# Nanobody substitutions against SarZ

The target was the HTH-type transcriptional regulator SarZ from *Staphylococcus epidermidis*.

Target sequence: MYVENSYLSKQLCFLFYVSSKEIIKKYTDYLKEYGLTYTGYIVLMAIEDDEKLNIKKLGERVFLDSGTLTPLLKKLEKKNYVIRTREEQDERNLQISLTERGKDIQNVLSDISQSVFNEFNITQEETQNLVEDLQNFVTKNFDKTVEK

Starting nanobody, numbered sequentially: QVQLQESGGGLVQPGGSLRLSCAASGFTGSKYVMSWVRQAPGEGREWVSSINAGTGNTYYADSVKGRFTIARDNVKNTLYLLMDSLKSDDTAVYYCARSDPFGFGGAFDYWGQGTQVTVSS

Predicted complex (target, then binder):
Amino acid sequence: MYVENSYLSKQLCFLFYVSSKEIIKKYTDYLKEYGLTYTGYIVLMAIEDDEKLNIKKLGERVFLDSGTLTPLLKKLEKKNYVIRTREEQDERNLQISLTERGKDIQNVLSDISQSVFNEFNITQEETQNLVEDLQNFVTKNFDKTVEK
Amino acid sequence: QVQLQESGGGLVQPGGSLRLSCAASGFTGSKYVMSWVRQAPGEGREWVSSINAGTGNTYYADSVKGRFTIARDNVKNTLYLLMDSLKSDDTAVYYCARSDPFGFGGAFDYWGQGTQVTVSS
Repeated sequence: MYVENSYLSKQLCFLFYVSSKEIIKKYTDYLKEYGLTYTGYIVLMAIEDDEKLNIKKLGERVFLDSGTLTPLLKKLEKKNYVIRTREEQDERNLQISLTERGKDIQNVLSDISQSVFNEFNITQEETQNLVEDLQNFVTKNFDKTVEK
Repeated sequence: QVQLQESGGGLVQPGGSLRLSCAASGFTGSKYVMSWVRQAPGEGREWVSSINAGTGNTYYADSVKGRFTIARDNVKNTLYLLMDSLKSDDTAVYYCARSDPFGFGGAFDYWGQGTQVTVSS
């Protein structure tokens, strides 16, 4: 019995896998009411008020490629959370922004984040330390905008 | 530039009341979640309460629920913590903090300098 848990419990990659899977599962339960996936939630929360940004910049911000983002943005547009505005004569410059309904739902989604956080047995100080370590890891290893 | 300045701390007897204030400047809108966090001597920081001004929802740590009330005045851009039925365990430095819209994980991007609350007989 000790062997199965001993090896995996010390593996960094497995700890990331479990953490991600279980956290997304909790968000999914809260997000069902709004017809949103976790990835839809992340994209909505990543767009700032009065901001317009193209798909490439949005993808860099949320670590998603255009193949994943495009169908997701179409779903969010259908729900009237985002507007996709095409610039004249430049298809690469499709701009994404929030509708008023999108801005309103962000406030509700912020409450969902608080609800998920309240289910964790973690102090504010421990949370701050984890955030700093994970930000460093993600930036160093996965943020292609910094590389070269 | 974002600035948060707490006030209203002091010395109070057990069972007493205090009202803390946090004057906020350098940002607008109700999108951000505002929170109170406290730190007792020799301990880590403890989240106390949060308010989402966009929805009006308030949140409290179990240790203060029913005794503390968080409120926000959007016109004055001021956050309040009304503390009733104070106990010696409430003795701490109280910080006002702003978090991003995610609210997840208690990561705050701006902090005030804190105000001391001391509850002693």

All structures and outcomes here were computed predictions, not laboratory measurements.

## S30R

Ser30 in the binder's CDR1 only grazed SarZ Asn107. Replacing it with arginine was predicted to be harmful. Arg30 made no firmer contact, while the binder's framework gained packing against target Gln124 and its Ala107 left target Val131. These shifts offered no clear explanation.

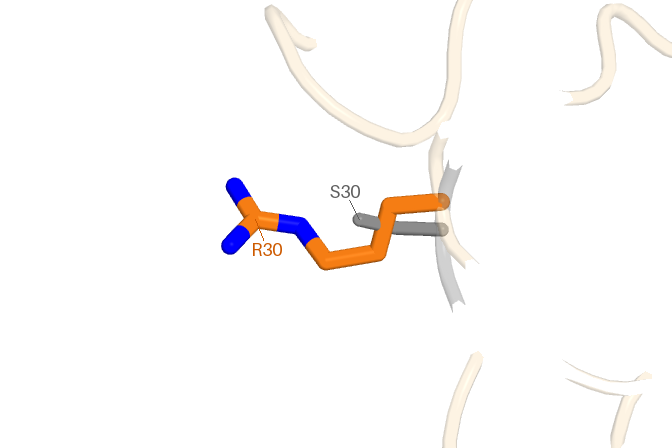
S30R, with the old side chain gray and the new one orange; target residues, blue in other close-ups, were too distant to draw. Each close-up shows one of several predicted models, with close polar atoms joined by dashes; some don't hold up in repeat predictions, and the text doesn't count them.

## F108Y

This substitution added a hydroxyl to CDR3's Phe108, which rested against target Gln124. The variant was less likely to bind, by the model. Tyr108 could not be placed with confidence, so the cause stayed unclear.

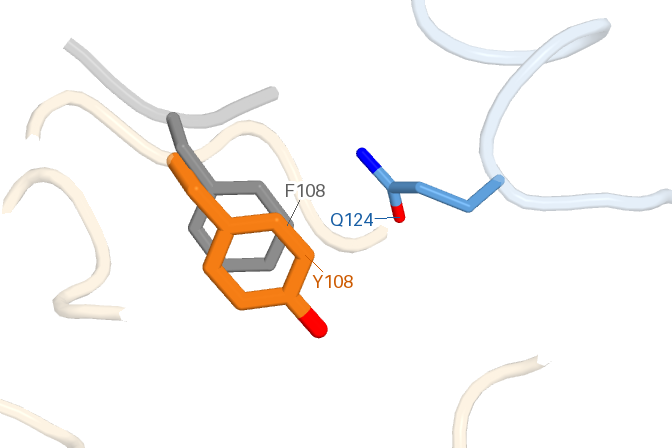
F108Y beside target Gln124.

## Y59K

Tyr59 in CDR2 hydrogen-bonded to SarZ Asp111 and lay against its Gln114. Lysine here was predicted to be harmful, leaving the starting design as the current lead. Lys59 touched target Gln114 and Asn118 but formed no salt bridge with Asp111, so the lost hydrogen bond may have gone uncompensated.

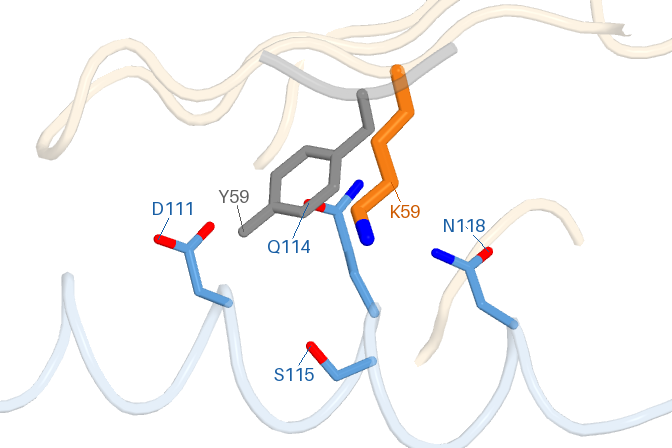
Y59K with target Asp111, Gln114, Ser115 and Asn118.

## P101G

Pro101 in CDR3 made a backbone hydrogen bond to target Ser110. With glycine, the model found binding more likely, and this variant became the current lead. Gly101 had no stable target contact, but framework Val37 and Arg45 gained packing against SarZ Gln124 and Glu125, respectively. Removing proline's rigid ring perhaps let the loop and framework settle better.

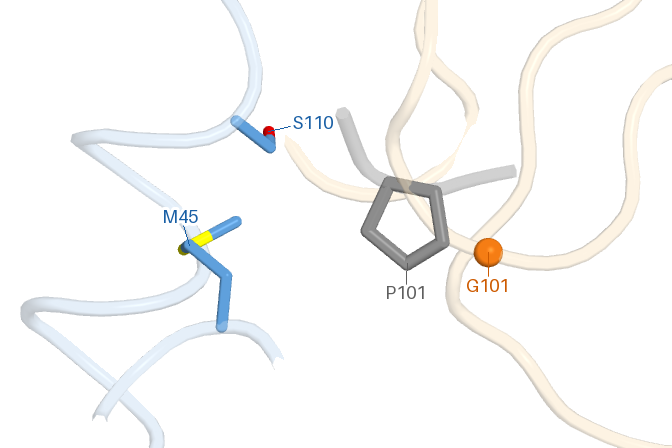
P101G near target Met45 and Ser110.

## S30R and F108Y

In the current lead, Ser30 had no lasting target contact, while Phe108 touched SarZ Gln124 and bonded through its backbone to SarZ Gln128. Changing both was predicted to be probably harmful, and the pair was dropped. Arg30 formed a salt bridge with target Asp49, and Tyr108 kept the packing but lost the backbone bond. That loss may have mattered, though this variant could not separate the two effects.

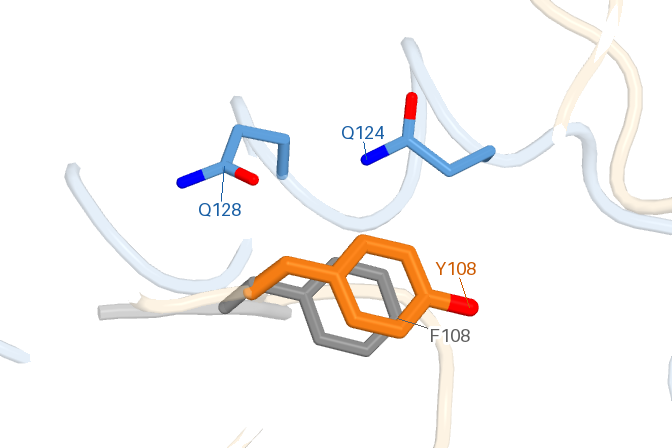
F108Y with target Gln124 and Gln128.

## S30R on the P101G background

Arginine alone now replaced the binder's unengaged Ser30. The substitution was predicted to be harmless but no improvement, so the current lead stood. Arg30 found no steady partner. CDR2 gained contacts with target Asn107 and Val108 while binder Lys31 lost its salt bridge to target Asp49, possibly an even trade.

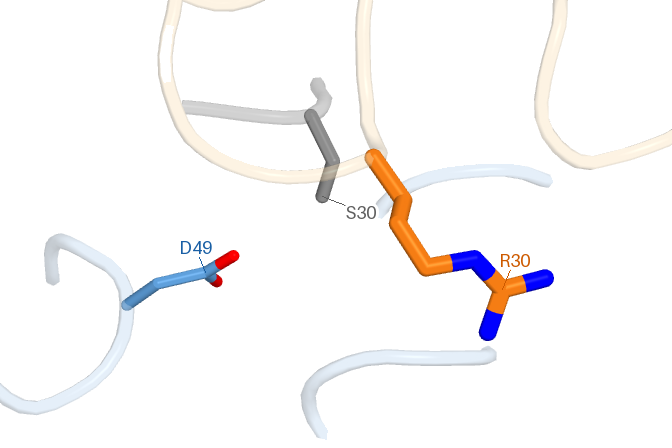
S30R near target Asp49.

## S30R and F102P

This variant paired the same change at Ser30 with proline at CDR3's Phe102, which had touched SarZ Met45, Gln106 and Ser110 and made a backbone hydrogen bond to SarZ Ser113. Together they were predicted to be helpful, and both entered the current lead.

Pro102 kept only the Met45 contact, and Arg30 still had no partner. However, the backbone of binder Gly103 now bonded to target Ser110, and binder Phe104 met target Phe117. Since S30R alone had been neutral, the proline seemed important, perhaps by fixing a useful loop shape, although it was never tested without Arg30.

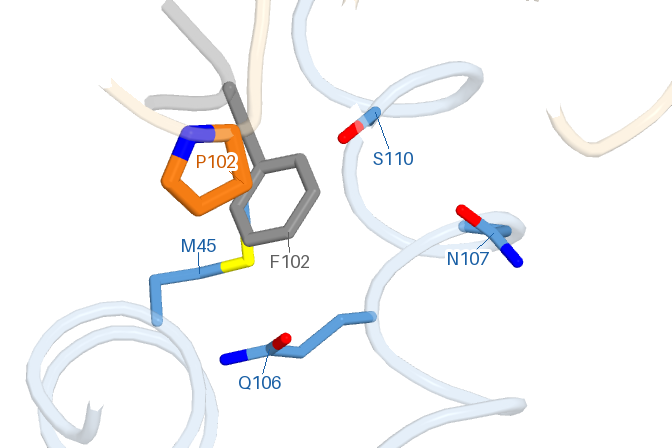
F102P among target Met45, Gln106, Asn107 and Ser110.

## K31H

By now, Lys31 in CDR1 only brushed target Asp49 and Asn107. Histidine left the nanobody about as likely to bind, by the model, and was not kept. His31 hydrogen-bonded to both residues and leaned on target Lys103. Such bonds may merely have repaid the cost of taking polar groups out of water.

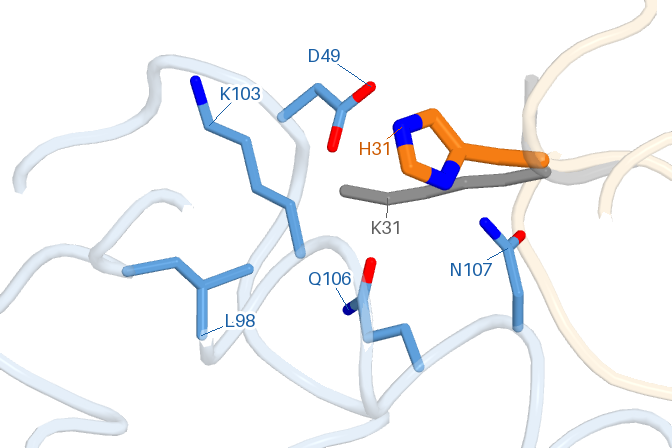
K31H with target Asp49, Lys103, Gln106 and Asn107.

## G106Y

Gly106 in CDR3 offered a backbone hydrogen bond to target Gln124. By the model, tyrosine probably made binding less likely, and glycine stayed. Tyr106 kept that bond, added one to SarZ Asn118 and packed against SarZ Phe117, Ile122, Gln124 and Thr127. Yet binder Arg45, Gly103 and Phe104 lost backbone bonds to the target, suggesting that fitting the ring disturbed the surrounding main chain.

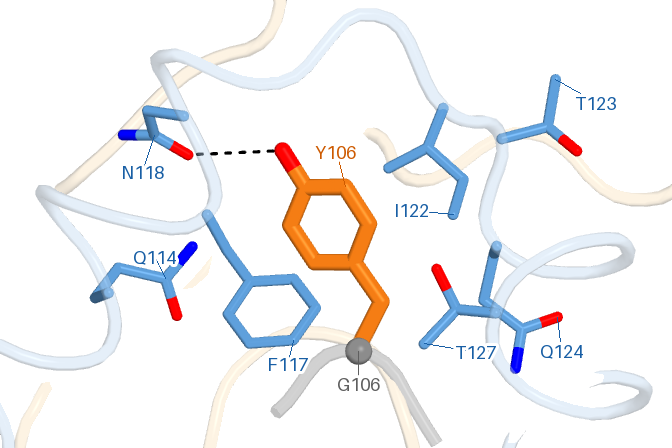
G106Y among target Phe117, Asn118, Ile122, Gln124 and Thr127.

## D100E and P102F

In CDR3, Asp100 had no persistent target contact, and Pro102 sat against SarZ Met45. Lengthening the acid and restoring phenylalanine was predicted to be very harmful. Phe102 regained target Gln106 and Ser110, but framework Val37 left target Gln124, and framework Arg45 lost backbone bonds to target Glu125. This fitted a role for proline in seating the binder, though Glu100 could also have contributed.

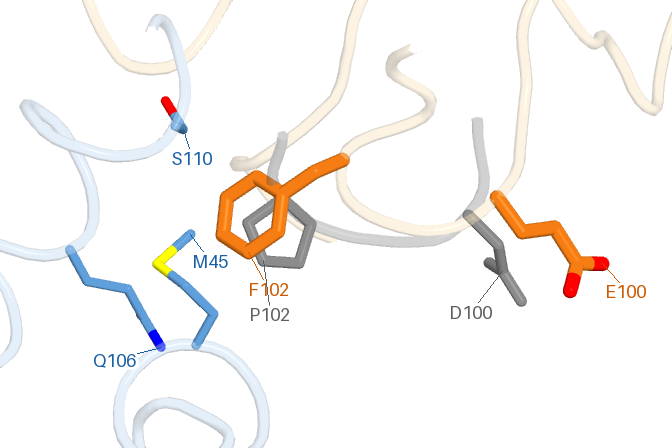
P102F and D100E with target Met45, Gln106 and Ser110.

## N52H and F104Q

Asn52 in CDR2 hydrogen-bonded to SarZ at Asp111 and the Asn107 backbone. Phe104 in CDR3 lay against target Gln114 and Phe117, its backbone bonded to target Ser113. The double variant was far less likely to bind, by the model, and was discarded.

The binder shifted position. His52 bonded to target Ser110 instead, and Gln104 bonded to target Gln114 without replacing the aromatic packing. Losses at either site could have been responsible.

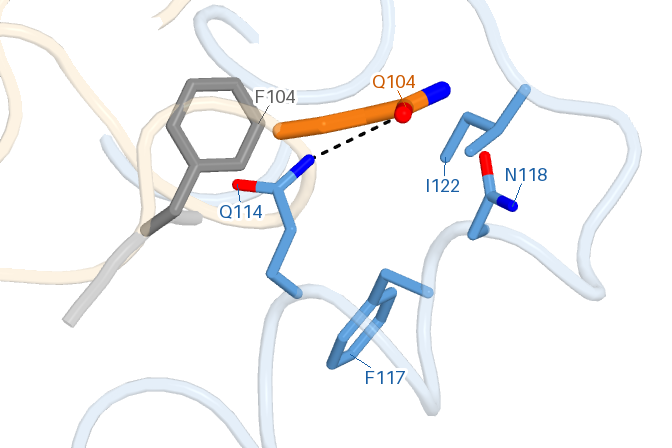
F104Q near target Gln114, Phe117, Asn118 and Ile122, with the old binder laid onto the new pose.

## K31I

The binder's Lys31, still just skimming target Asp49 and Asn107, became isoleucine. This was predicted to be helpful and was carried into the current lead. Ile31 held no steady target contact, but neighbouring Arg30 now packed against SarZ Lys103 and hydrogen-bonded to its backbone and to SarZ Gln106. A branched, uncharged neighbour may have helped position the arginine.

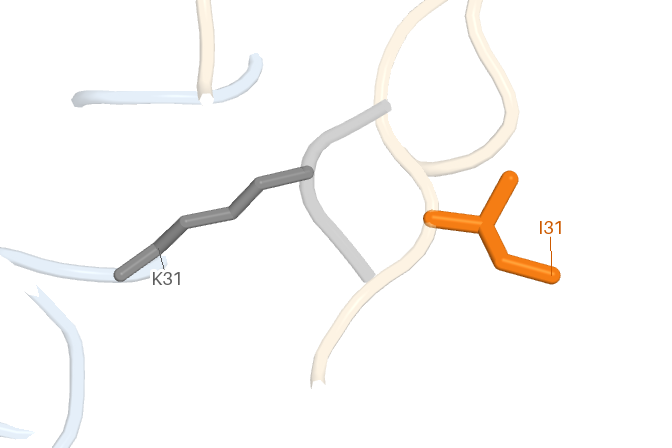
K31I, with the old binder overlaid on the new pose and no target residue near enough to draw.

## T55H and F104Q

Thr55 in CDR2 nestled against target Asn107 and Asp111, hydrogen-bonding to the latter, while binder Phe104 covered target Gln114 and Phe117. Replacing both made binding much less likely, by the model, so neither change was kept. His55 retained the Asp111 bond but no longer packed there. Gln104 bonded to SarZ Tyr27 and Ser113. Lost aromatic packing was again a plausible cause, but F104Q was never tested alone.

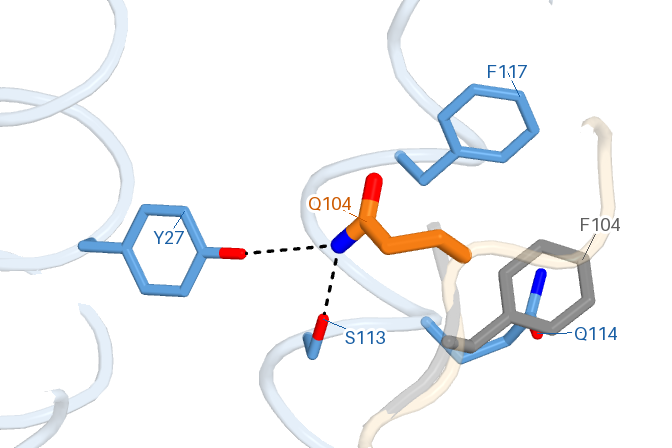
F104Q with target Tyr27, Ser113, Gln114 and Phe117.

## T55R

Here only the binder's Thr55, against target Asn107 and Asp111, was changed. Arginine was predicted to be strongly harmful. It formed a salt bridge with Asp111 but gave up threonine's packing, and binder Arg30 and Arg45 lost contacts with target Asn107 and Gln124, respectively. A compact fit apparently mattered more than complementary charge.

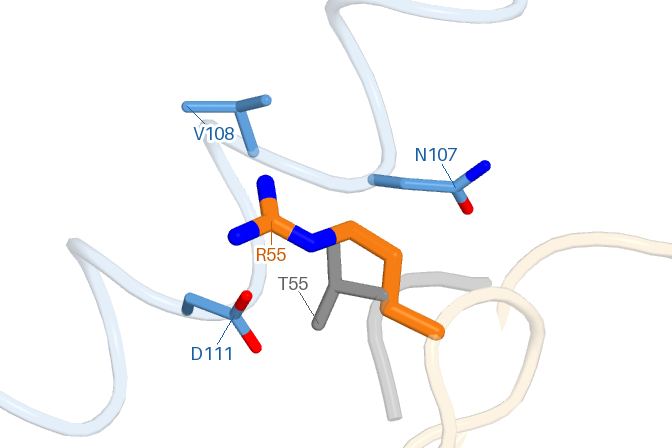
T55R beside target Asn107, Val108 and Asp111.

## The resulting design and what SarZ wanted

The best design was the K31I variant, which also carried S30R, P101G and F102P. By the model, it was far more likely to bind than the start, and its interface was predicted with confidence.

Final sequence: QVQLQESGGGLVQPGGSLRLSCAASGFTGRIYVMSWVRQAPGEGREWVSSINAGTGNTYYADSVKGRFTIARDNVKNTLYLLMDSLKSDDTAVYYCARSDGPGFGGAFDYWGQGTQVTVSS

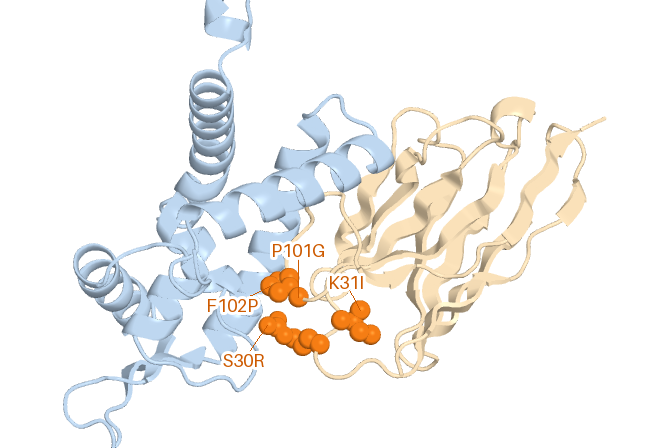
The whole final complex, with SarZ pale blue, the binder pale orange and side chains that differ from the start as orange spheres.

The predictions favored neutral hydrogen-bond donors around SarZ Asp111, supplied by CDR2's Asn52, Thr55, Asn57 and Tyr59. In CDR3, they favored Gly101 followed by Pro102 against target Met45, aromatic Phe104 against target Phe117, and glycines at 103 and 106 whose backbones bonded to the target. Binder Val37, Arg45, Phe108 and Trp111 enclosed target Gln124. In CDR1, the preferred pairing was Ile31 beside Arg30, which in the final model reached SarZ Asp49, Lys103, Gln106 and Asn107.

The predictions argued against long, positive side chains at binder positions 55 and 59 and, less certainly, against tyrosine at 106 or 108 and glutamine at 104. Extra contacts at a substituted position were a poor guide, since the predicted gains came with new contacts elsewhere in the binder.